Scientist: What surface of the target does this nanobody cover? The target is an NAD(P)-binding domain-containing protein from Gammaproteobacteria.

Target sequence: MNDIAIVLGATGAVGKQLVRQLSVRADISRVIVISRRDLALSDEFAGADIAKLDLKVVDFQQLEQQVRSLIPADSLAFIALGTTQKQAGSQAAFRQIDHELAVAFARACKSAAVARLGVITAVGANVNSLSFYSRVKGEVERDIQALDLPSVFFARPSLLLGRPDDGRFAEKLTYMVFRPLTPWLPKAIRPVSVQCVAAAMLNVAYDADIDSAAFILTNAQIHQRCS

Starting nanobody: QVQLVETGGGSVQAGDSLTLSCAASERIDDLQFMGWYRQVPGKEREPVAALFVPGDITNYADSVEGRFTISRDNAKNTMYLRMSSLKPEDTAVYYCAAIEYFSWSPSDLYWGQGTQVTVSS

This is the structural model for those sequences.
Amino acid sequence: MNDIAIVLGATGAVGKQLVRQLSVRADISRVIVISRRDLALSDEFAGADIAKLDLKVVDFQQLEQQVRSLIPADSLAFIALGTTQKQAGSQAAFRQIDHELAVAFARACKSAAVARLGVITAVGANVNSLSFYSRVKGEVERDIQALDLPSVFFARPSLLLGRPDDGRFAEKLTYMVFRPLTPWLPKAIRPVSVQCVAAAMLNVAYDADIDSAAFILTNAQIHQRCS
Amino acid sequence: QVQLVETGGGSVQAGDSLTLSCAASERIDDLQFMGWYRQVPGKEREPVAALFVPGDITNYADSVEGRFTISRDNAKNTMYLRMSSLKPEDTAVYYCAAIEYFSWSPSDLYWGQGTQVTVSS
């Protein structure tokens, strides 16, 4: 459909896979990488077609203003932001990253007339959840849907399997722990690889038969679509 | 950082019951996952029972289904493993594990120190 993609959160686990998988598509000529800091693209995105990557360093405190002119009309946009409360340092800092930046970028996508916006949230995203994290993810879905973009989908993965080939030691240990869980859990909550999440999101992004203004890509559908 | 403290291990006879406890330093509803794993020397650590906090979904290894029950007390931030009809094959070090809520980044996995369960025939 469209030959330009733009990714917010490209250095995250799923974001790196989105960039890699987009860059090797014959129908993609450019992948715009939005970052708060300079990146060594060949180091950061090993396996990607580096010639297609277009790094844009922006001030995240002015994210909406600075990306508005960077988002091409009819492009495919992806929000793959995320942090943990531990990494962010507080619930307020977590919300700033996972909600405020996501909604700000989605507003810029609306103004730029993107063709489709894909957003990573999580299993259990619900504005009424007792879990702070599930509540924030539900609010992201609610507030982005309220923007009335012509096409948006929300990917709700369960536990993400680490990247044993790309990961740090702690990520390899996490993968070893969750590998035995995978075959005996129902698909609604079965742990899922970051490669699979990215592949399923691209499968939905290019699915012309999805014509609803908002689509939920469940964890079970992620498992189905990534093969 | 989530801290997990297991209690309730010990030595029992085949057919007996034990209940393990895992007290968490955080509200259980703020975690994505809690679970029980066990390890026999020389073998890999294996899952026994899992609680996926969003949706309150539980699952069990085939070898313990019908005999072990996971439960929680939210007021005490404590997860339990009720083990009944114990067999010598259940002898292992039992670990409580938890994952902070996870939004697509690799999550921190937290472990307790483990508690020994020994089942004599």
């Amino acid at each position: 459909m469209n030959d330009i993609a733009i990714v917010l959160g490209a250095t995250g686990a799923v974001g790196k896979q989105l960039v890699r998988q987009l860059s090797v598509r014959a129908d993609i000529s450019r992948v715009i990488v939005i970052s708060r800091r300079d990146l060594a693209l060949s180091d950061e995105f090993a396996g990607a077609d580096i010639a297609k990557l277009d790094l844009k360093v922006v001030d995240f405190q002015q994210l909406e203003q600075q990306v508005r002119s960077l988002i091409p009309a009819d492009s495919l946009a992806f929000i793959a932001l995320g942090t943990t409360q531990k990494q962010a340092g507080s619930q307020a800092a977590f919300r700033q990253i996972d909600h405020e930046l996501a909604v700000a970028f989605a507003r810029a996508c609306k103004s730029a007339a993107v063709a489709r916006l894909g957003v990573i949230t999580a299993v259990g995203a619900n504005v009424n959840s007792l879990s702070f994290y599930s509540r924030v993810k539900g609010e992201v879905e609610r507030d982005i849907q309220a923007l009335d973009l012509p096409s948006v989908f929300f990917a709700r993965p369960s536990l993400l399997l680490g990247r044993p080939d790309d990961g740090r030691f702690a990520e390899k240990l996490t993968y070893m722990v969750f590998r035995p869980l995978t075959p005996w859990l129902p698909k609604a909550i079965r742990p899922v690889s970051v490669q699979c999440v990215a592949a399923a999101m691209l499968n939905v992004a290019y699915d012309a038969d999805i014509d609803s203004a908002a689509f939920i890509l469940t964890n079970a559908q992620i498992h189905q679509r990534c093969s | 950082q989530v801290q997990l403290v297991e209690t309730g291990g010990g030595s029992v006879q085949a057919g007996d019951s034990l209940t393990l406890s895992c007290a968490a330093s955080e509200r259980i509803d703020d975690l994505q996952f809690m679970g029980w794993y066990r390890q026999v020397p020389g073998k890999e650590r294996e899952p026994v029972a899992a609680l996926f906090v969003p949706g309150d979904i539980t699952n069990y290894a085939d070898s313990v289904e019908g005999r072990f029950t996971i439960s929680r007390d939210n007021a005490k931030n404590t997860m339990y493993l009720r083990m009944s009809s114990l067999k010598p094959e259940d002898t292992a070090v039992y670990y409580c594990a938890a994952i902070e809520y996870f939004s697509w980044s690799p999550s921190d996995l937290y472990w307790g120190q483990g508690t020994q369960v020994t089942v004599s025939s």

Colleague: It covers several target loops, the region around Tyr133, and a hydrophobic stretch from Val177 to Ile189. Numbering is sequential along each chain, with no antibody scheme. The structures are computed, so every binding effect is a prediction rather than a measurement.

Scientist: True or false: Y101H, in CDR3, would cost the binder some binding.

Colleague: True, binding is predicted to fall. Tyr101 rests against target Tyr133 and hydrogen-bonds to the target's Ser134 and Val123 backbone. The mutant cannot be placed reliably, so what the histidine does is unclear.

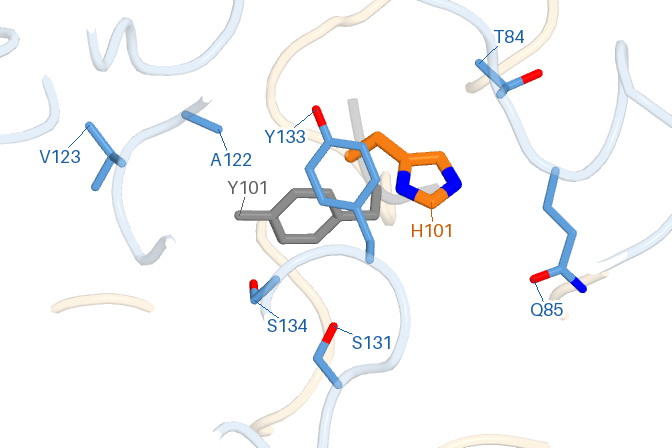
Y101H is shown near target Val123, Tyr133 and Ser134, with the old side chain gray, the new one orange and target residues blue. Dashes in these pictures mark polar contacts in a single prediction; the text counts only contacts that most of the models share.

Scientist: Compared with the parent, our best design so far, does D30S bind better?

Colleague: No, predicted binding declines. Asp30 in CDR1 contacts target Tyr133 and hydrogen-bonds to the backbone of target Phe132. A shorter, uncharged serine may not sustain that bond, though the mutant's pose is too uncertain to tell.

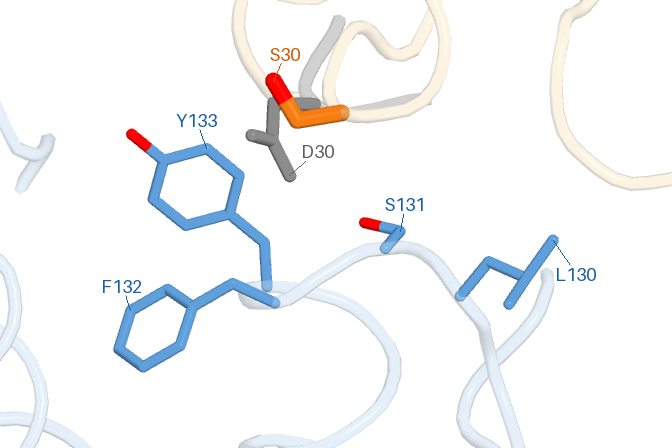
D30S is overlaid on the parent's pose beside target Phe132 and Tyr133.

Scientist: Does F33Y with P54L do anything to binding at all?

Colleague: Yes, the pair weakens predicted binding. In CDR1, Tyr33 keeps phenylalanine's contacts with target Leu159, Phe178 and Leu181 and adds Val177. In CDR2, Leu54 keeps target Val123 and adds Gly124. But the binder shifts, and its Tyr101 loses the bond to target Ser134. The added bulk may fit poorly, though neither edit can be singled out.

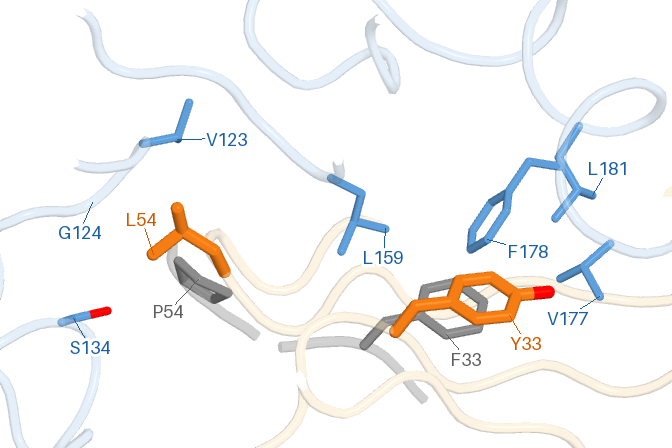
F33Y and P54L are shown with target Val123, Gly124, Leu159 and Phe178.

Scientist: Does L109Y reduce the binder's affinity?

Colleague: No, it raises predicted affinity, and this mutant becomes the parent. Leu109 in CDR3 lies against target Val177 and Phe178, while tyrosine meets Leu173 and Val177. The broad ring may cover this hydrophobic helix better, even though binder Asp108 loses its salt bridge to target Lys86.

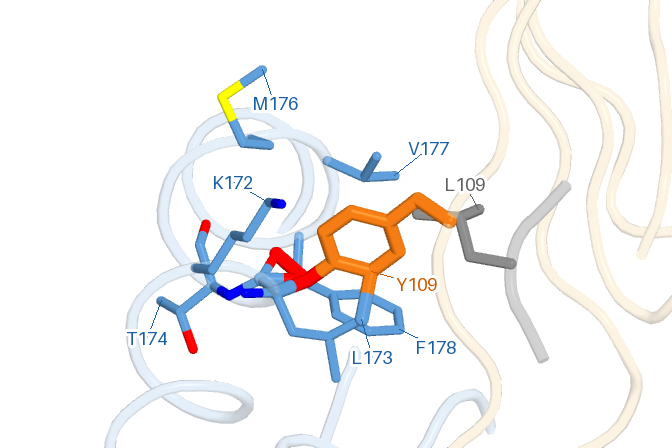
L109Y is shown with target Leu173, Val177 and Phe178.

Scientist: Can I order N59R without worrying about losing binding?

Colleague: No, binding is expected to drop sharply. Asn59 in CDR2 sits against target Trp184 and Leu185. Arginine keeps both contacts and hydrogen-bonds to that tryptophan's backbone, but the binder moves and its Phe52 leaves target Val123. A long, charged side chain may suit this nonpolar patch poorly.

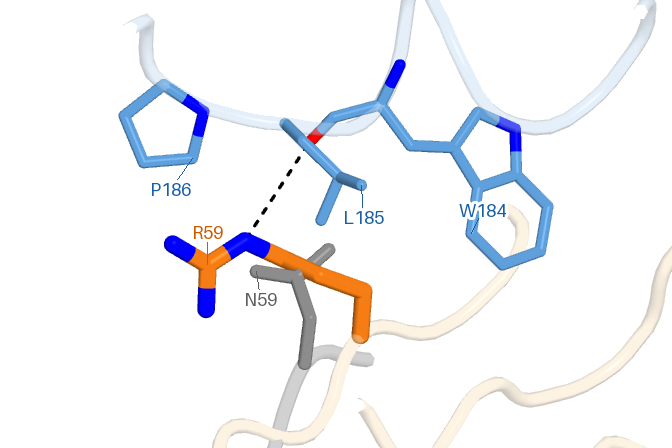
N59R is shown with target Trp184, Leu185 and Pro186.

Scientist: True or false: N59R together with F102L would cost some binding.

Colleague: True, and the predicted loss is large. Arg59 again bonds to the target's Trp184 backbone, but no longer touches Leu185. In CDR3, Phe102 contacts target Ala13 and Leu160, whereas leucine meets Thr84. Since N59R alone does similar damage, it could account for the loss.

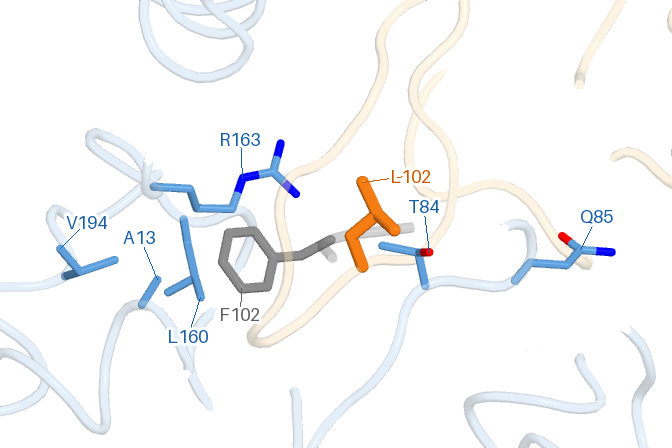
F102L is shown with target Ala13, Thr84 and Leu160.

Scientist: Against the parent, does F102L with S105R improve binding?

Colleague: No, predicted binding is on a par, so the parent stays. Leu102 again trades target Ala13 and Leu160 for Thr84. Ser105, also in CDR3, has no stable partner, and arginine only grazes target Ala13, Thr84, Gln87 and Leu160. The ring at 102 seems dispensable, unless the edits offset each other.

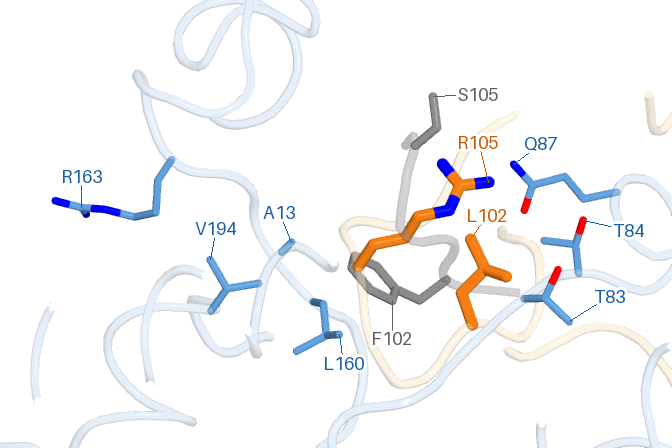
F102L and S105R are shown with target Ala13, Thr84, Gln87 and Leu160.

Scientist: Does N59H change binding at all?

Colleague: Yes, it strengthens modelled binding, and it joins L109Y in the parent. Histidine keeps asparagine's contacts with target Trp184 and Leu185, bonds to the Trp184 backbone and reaches Pro186. Arginine makes that bond too, so the likelier advantage is a compact ring fitting against the proline.

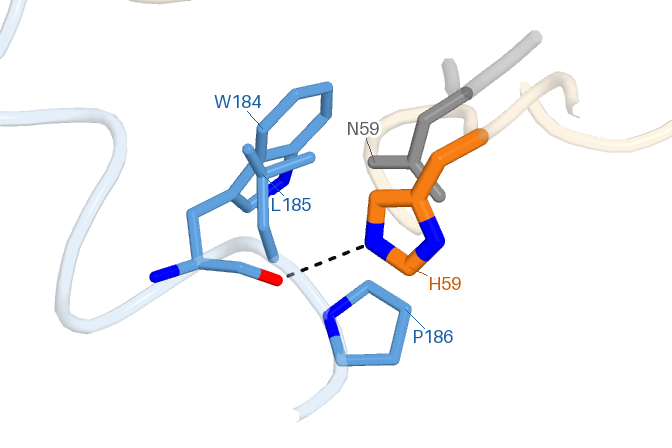
N59H is shown with target Trp184, Leu185 and Pro186.

Scientist: Does I57T reduce affinity?

Colleague: Yes, it reduces predicted affinity. Ile57 in CDR2 nestles against target Ile189, which threonine scarcely reaches. A smaller, more polar side chain probably makes a poorer partner for that hydrophobic residue.

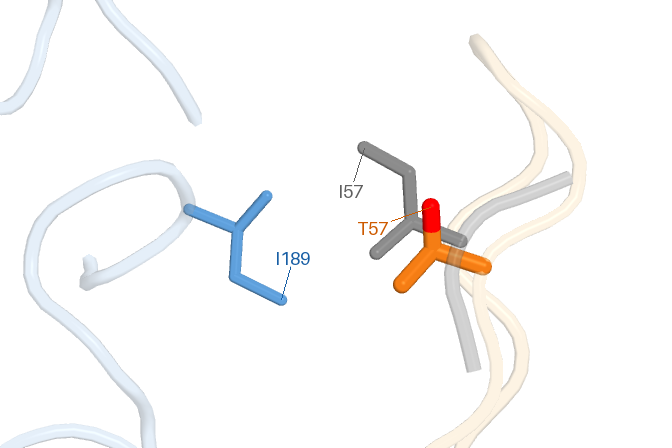
I57T is shown with target Ile189.

Scientist: Can I order W104F without risking binding?

Colleague: Yes, binding is expected to hold steady, though the edit is not carried forward. Trp104 in CDR3 lies against target Leu81, Gly82 and Ile120, while phenylalanine settles against Ala13, Leu160 and Arg163. Binder Asp108 also regains its salt bridge to target Lys86. The new contacts may compensate for the old.

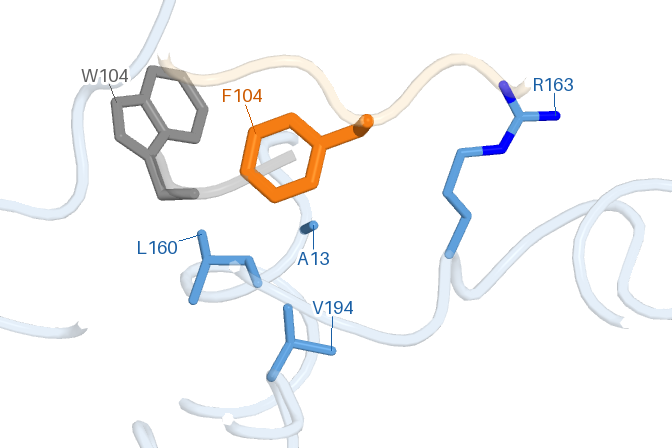
W104F is shown near target Ala13, Leu160 and Arg163, with the parent overlaid on the mutant's pose.

Scientist: True or false: Q32A with H59N would cost some binding.

Colleague: True, predicted binding falls steeply. Gln32 in CDR1 leans on target Leu159, which alanine only brushes. Restoring Asn59 keeps the bond to the target's Trp184 backbone but gives up Pro186. The drop exceeds the earlier gain from histidine, suggesting that shortening Gln32 also hurts.

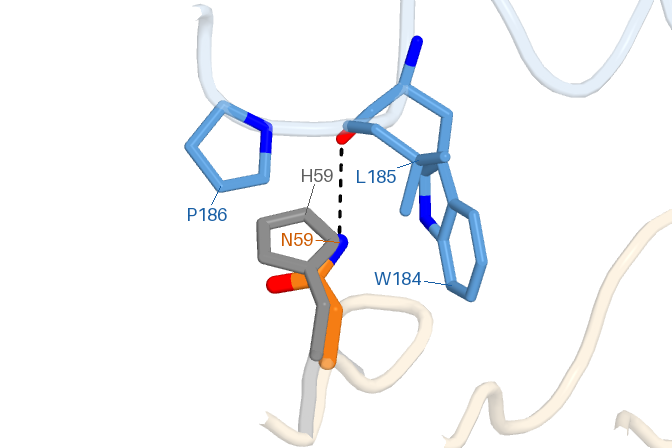
H59N is shown with target Trp184, Leu185 and Pro186.

Scientist: Does the E100Q version bind better than the parent?

Colleague: No, computed binding declines greatly. Glu100 in CDR3 only skims target Lys86, and glutamine has no lasting contact. The binder shifts, separating its Gln32 from target Leu159 and its Trp104 from target Gly82. The negative charge may help position the loop, but so faint a contact hardly explains the loss.

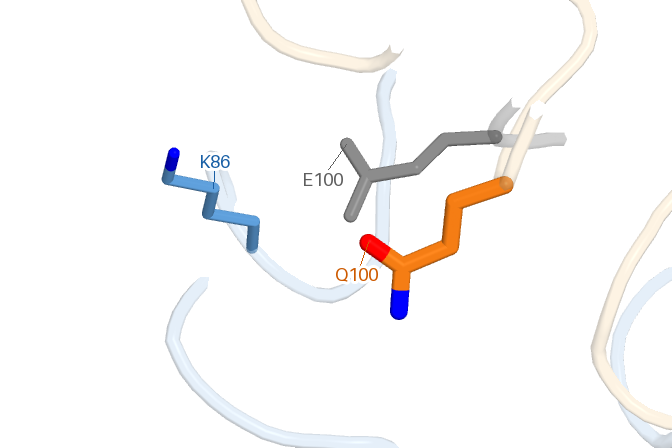
E100Q is shown with target Lys86.

Scientist: Does I99M do anything to binding?

Colleague: Yes, it weakens predicted binding. Ile99 in CDR3 touches target Leu159, Val177 and Phe178, and methionine loses Val177. Both side chains are hydrophobic, so isoleucine's branched, less flexible shape may be what counts.

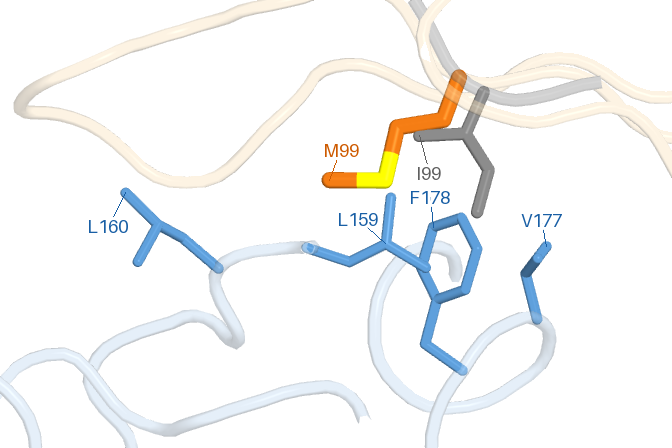
I99M is shown with target Leu159, Val177 and Phe178.

Scientist: Does Y101K with W104I reduce affinity?

Colleague: Yes, predicted affinity drops a long way. Tyr101 rests on target Tyr133, whereas lysine finds no steady partner. Ile104 meets target Phe169 in place of tryptophan's Leu81, Gly82 and Ile120, and the pose changes. Removing both aromatic rings may unseat CDR3, but their shares cannot be separated.

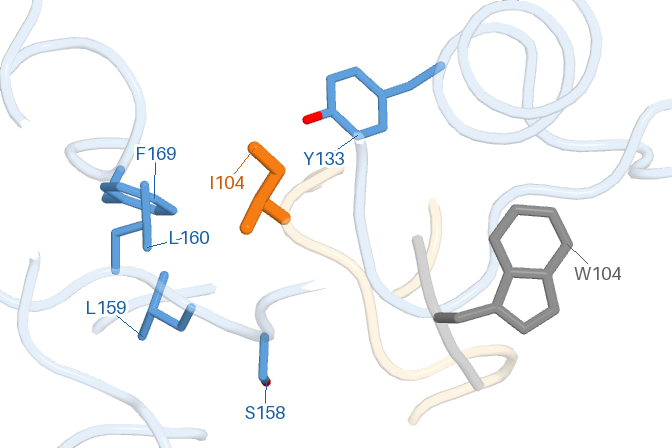
W104I is shown near target Leu159, Leu160 and Phe169, with the parent overlaid on the mutant's pose.

Scientist: Can I order H59N with Y109R and expect to keep binding?

Colleague: No, binding is predicted to drop. Asn59 again loses target Pro186. Arg109 abandons tyrosine's contacts with target Leu173, Thr174 and Val177 for Phe178 and a bond to the Leu160 backbone, and the binder shifts. Reverting position 59 is already unfavorable, so arginine's own effect is uncertain.

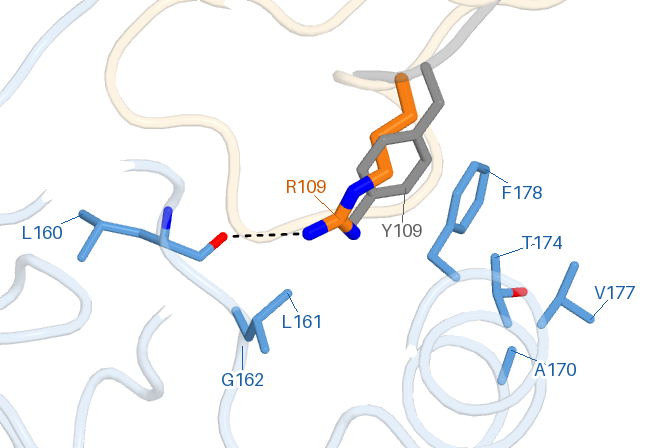
Y109R is shown with target Leu160, Thr174, Val177 and Phe178.

Scientist: True or false: Y109I would cost some binding.

Colleague: True, modelled binding weakens. Isoleucine keeps target Thr174 and Val177 but exchanges Leu173 for Phe178, and binder Glu44 loses a salt bridge to target Arg179. Leucine and arginine at this position also miss target Leu173, suggesting that tyrosine's reach along the helix matters.

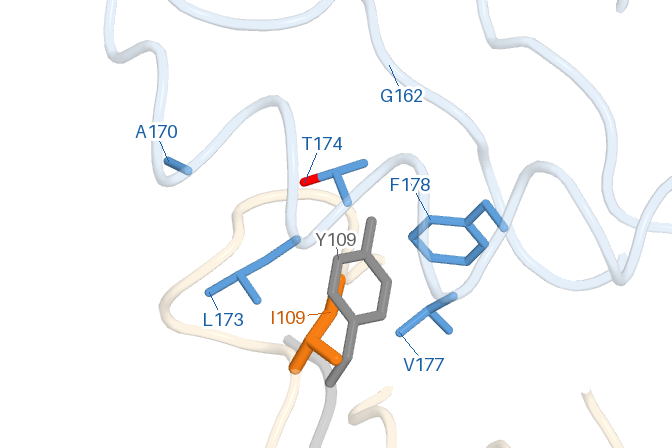
Y109I is shown with target Leu173, Thr174, Val177 and Phe178.

Scientist: Compared with the parent, does Y101H with F102S improve binding?

Colleague: Yes, predicted binding improves, and both edits are kept. His101 preserves tyrosine's contact with target Tyr133. Ser102 gives up phenylalanine's contact with target Thr84 and only grazes Tyr133, Ser158 and Leu160. These contacts don't explain the gain, though a small serine might let CDR3 settle differently. Y101H alone is unfavorable in the starting design, and F102S never appears alone, so credit goes to the pair in this parent.

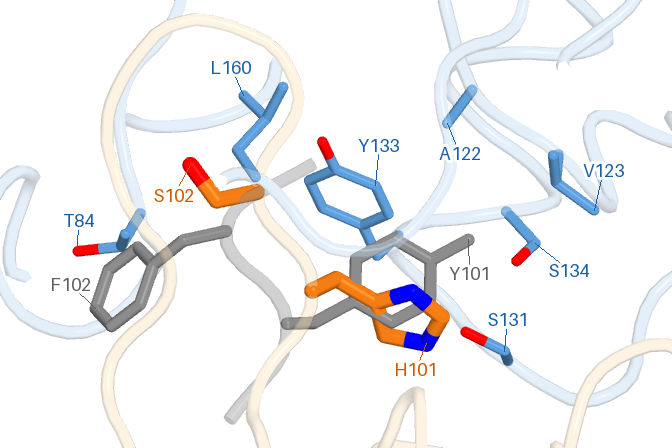
Y101H and F102S are shown with target Thr84, Tyr133 and Leu160.

Scientist: Which design is best overall?

Colleague: The one carrying N59H, Y101H, F102S and L109Y. It is predicted to bind far better than the start, and its interface is modelled with confidence.

Final nanobody: QVQLVETGGGSVQAGDSLTLSCAASERIDDLQFMGWYRQVPGKEREPVAALFVPGDITHYADSVEGRFTISRDNAKNTMYLRMSSLKPEDTAVYYCAAIEHSSWSPSDYYWGQGTQVTVSS

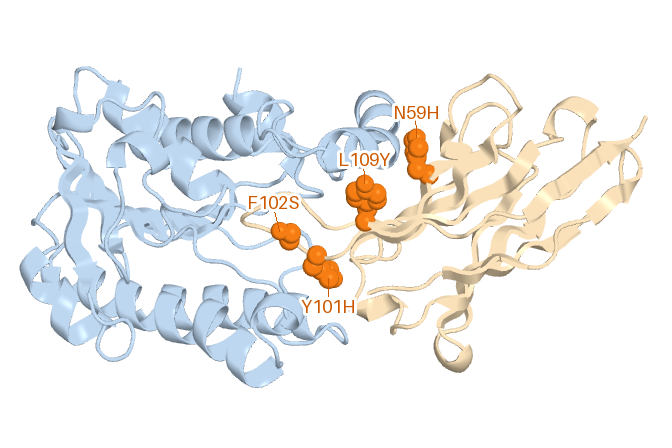
The final complex shows the target in pale blue and the binder in pale orange, with side chains that differ from the start as orange spheres.

Scientist: So what does this target want from a binder?

Colleague: The predictions favor close-fitting cover of its hydrophobic surface. That means tyrosine at binder position 109 along target Leu173 to Phe178, histidine at 59 against target Trp184 to Pro186, and isoleucines at 57 and 99 against target Ile189 and Val177, respectively. Binder Gln32, Phe33 and Phe52 gather around target Leu159.

In CDR3, they favor keeping acidic Glu100 and pairing His101, against target Tyr133, with a small Ser102. In that arrangement, binder Ser103 hydrogen-bonds to target Thr121, Tyr133 and Lys137. Position 104 accepts tryptophan or phenylalanine, at least in an earlier parent.

They disfavor arginine at 59, threonine at 57, methionine at 99, aliphatic side chains at 109, and enlarging 33 and 54 together. Shortening Asp30 or Gln32, or removing the rings at both 101 and 104, also looks costly. An extra contact or hydrogen bond is not enough to predict a gain, especially when the rest of the binder shifts.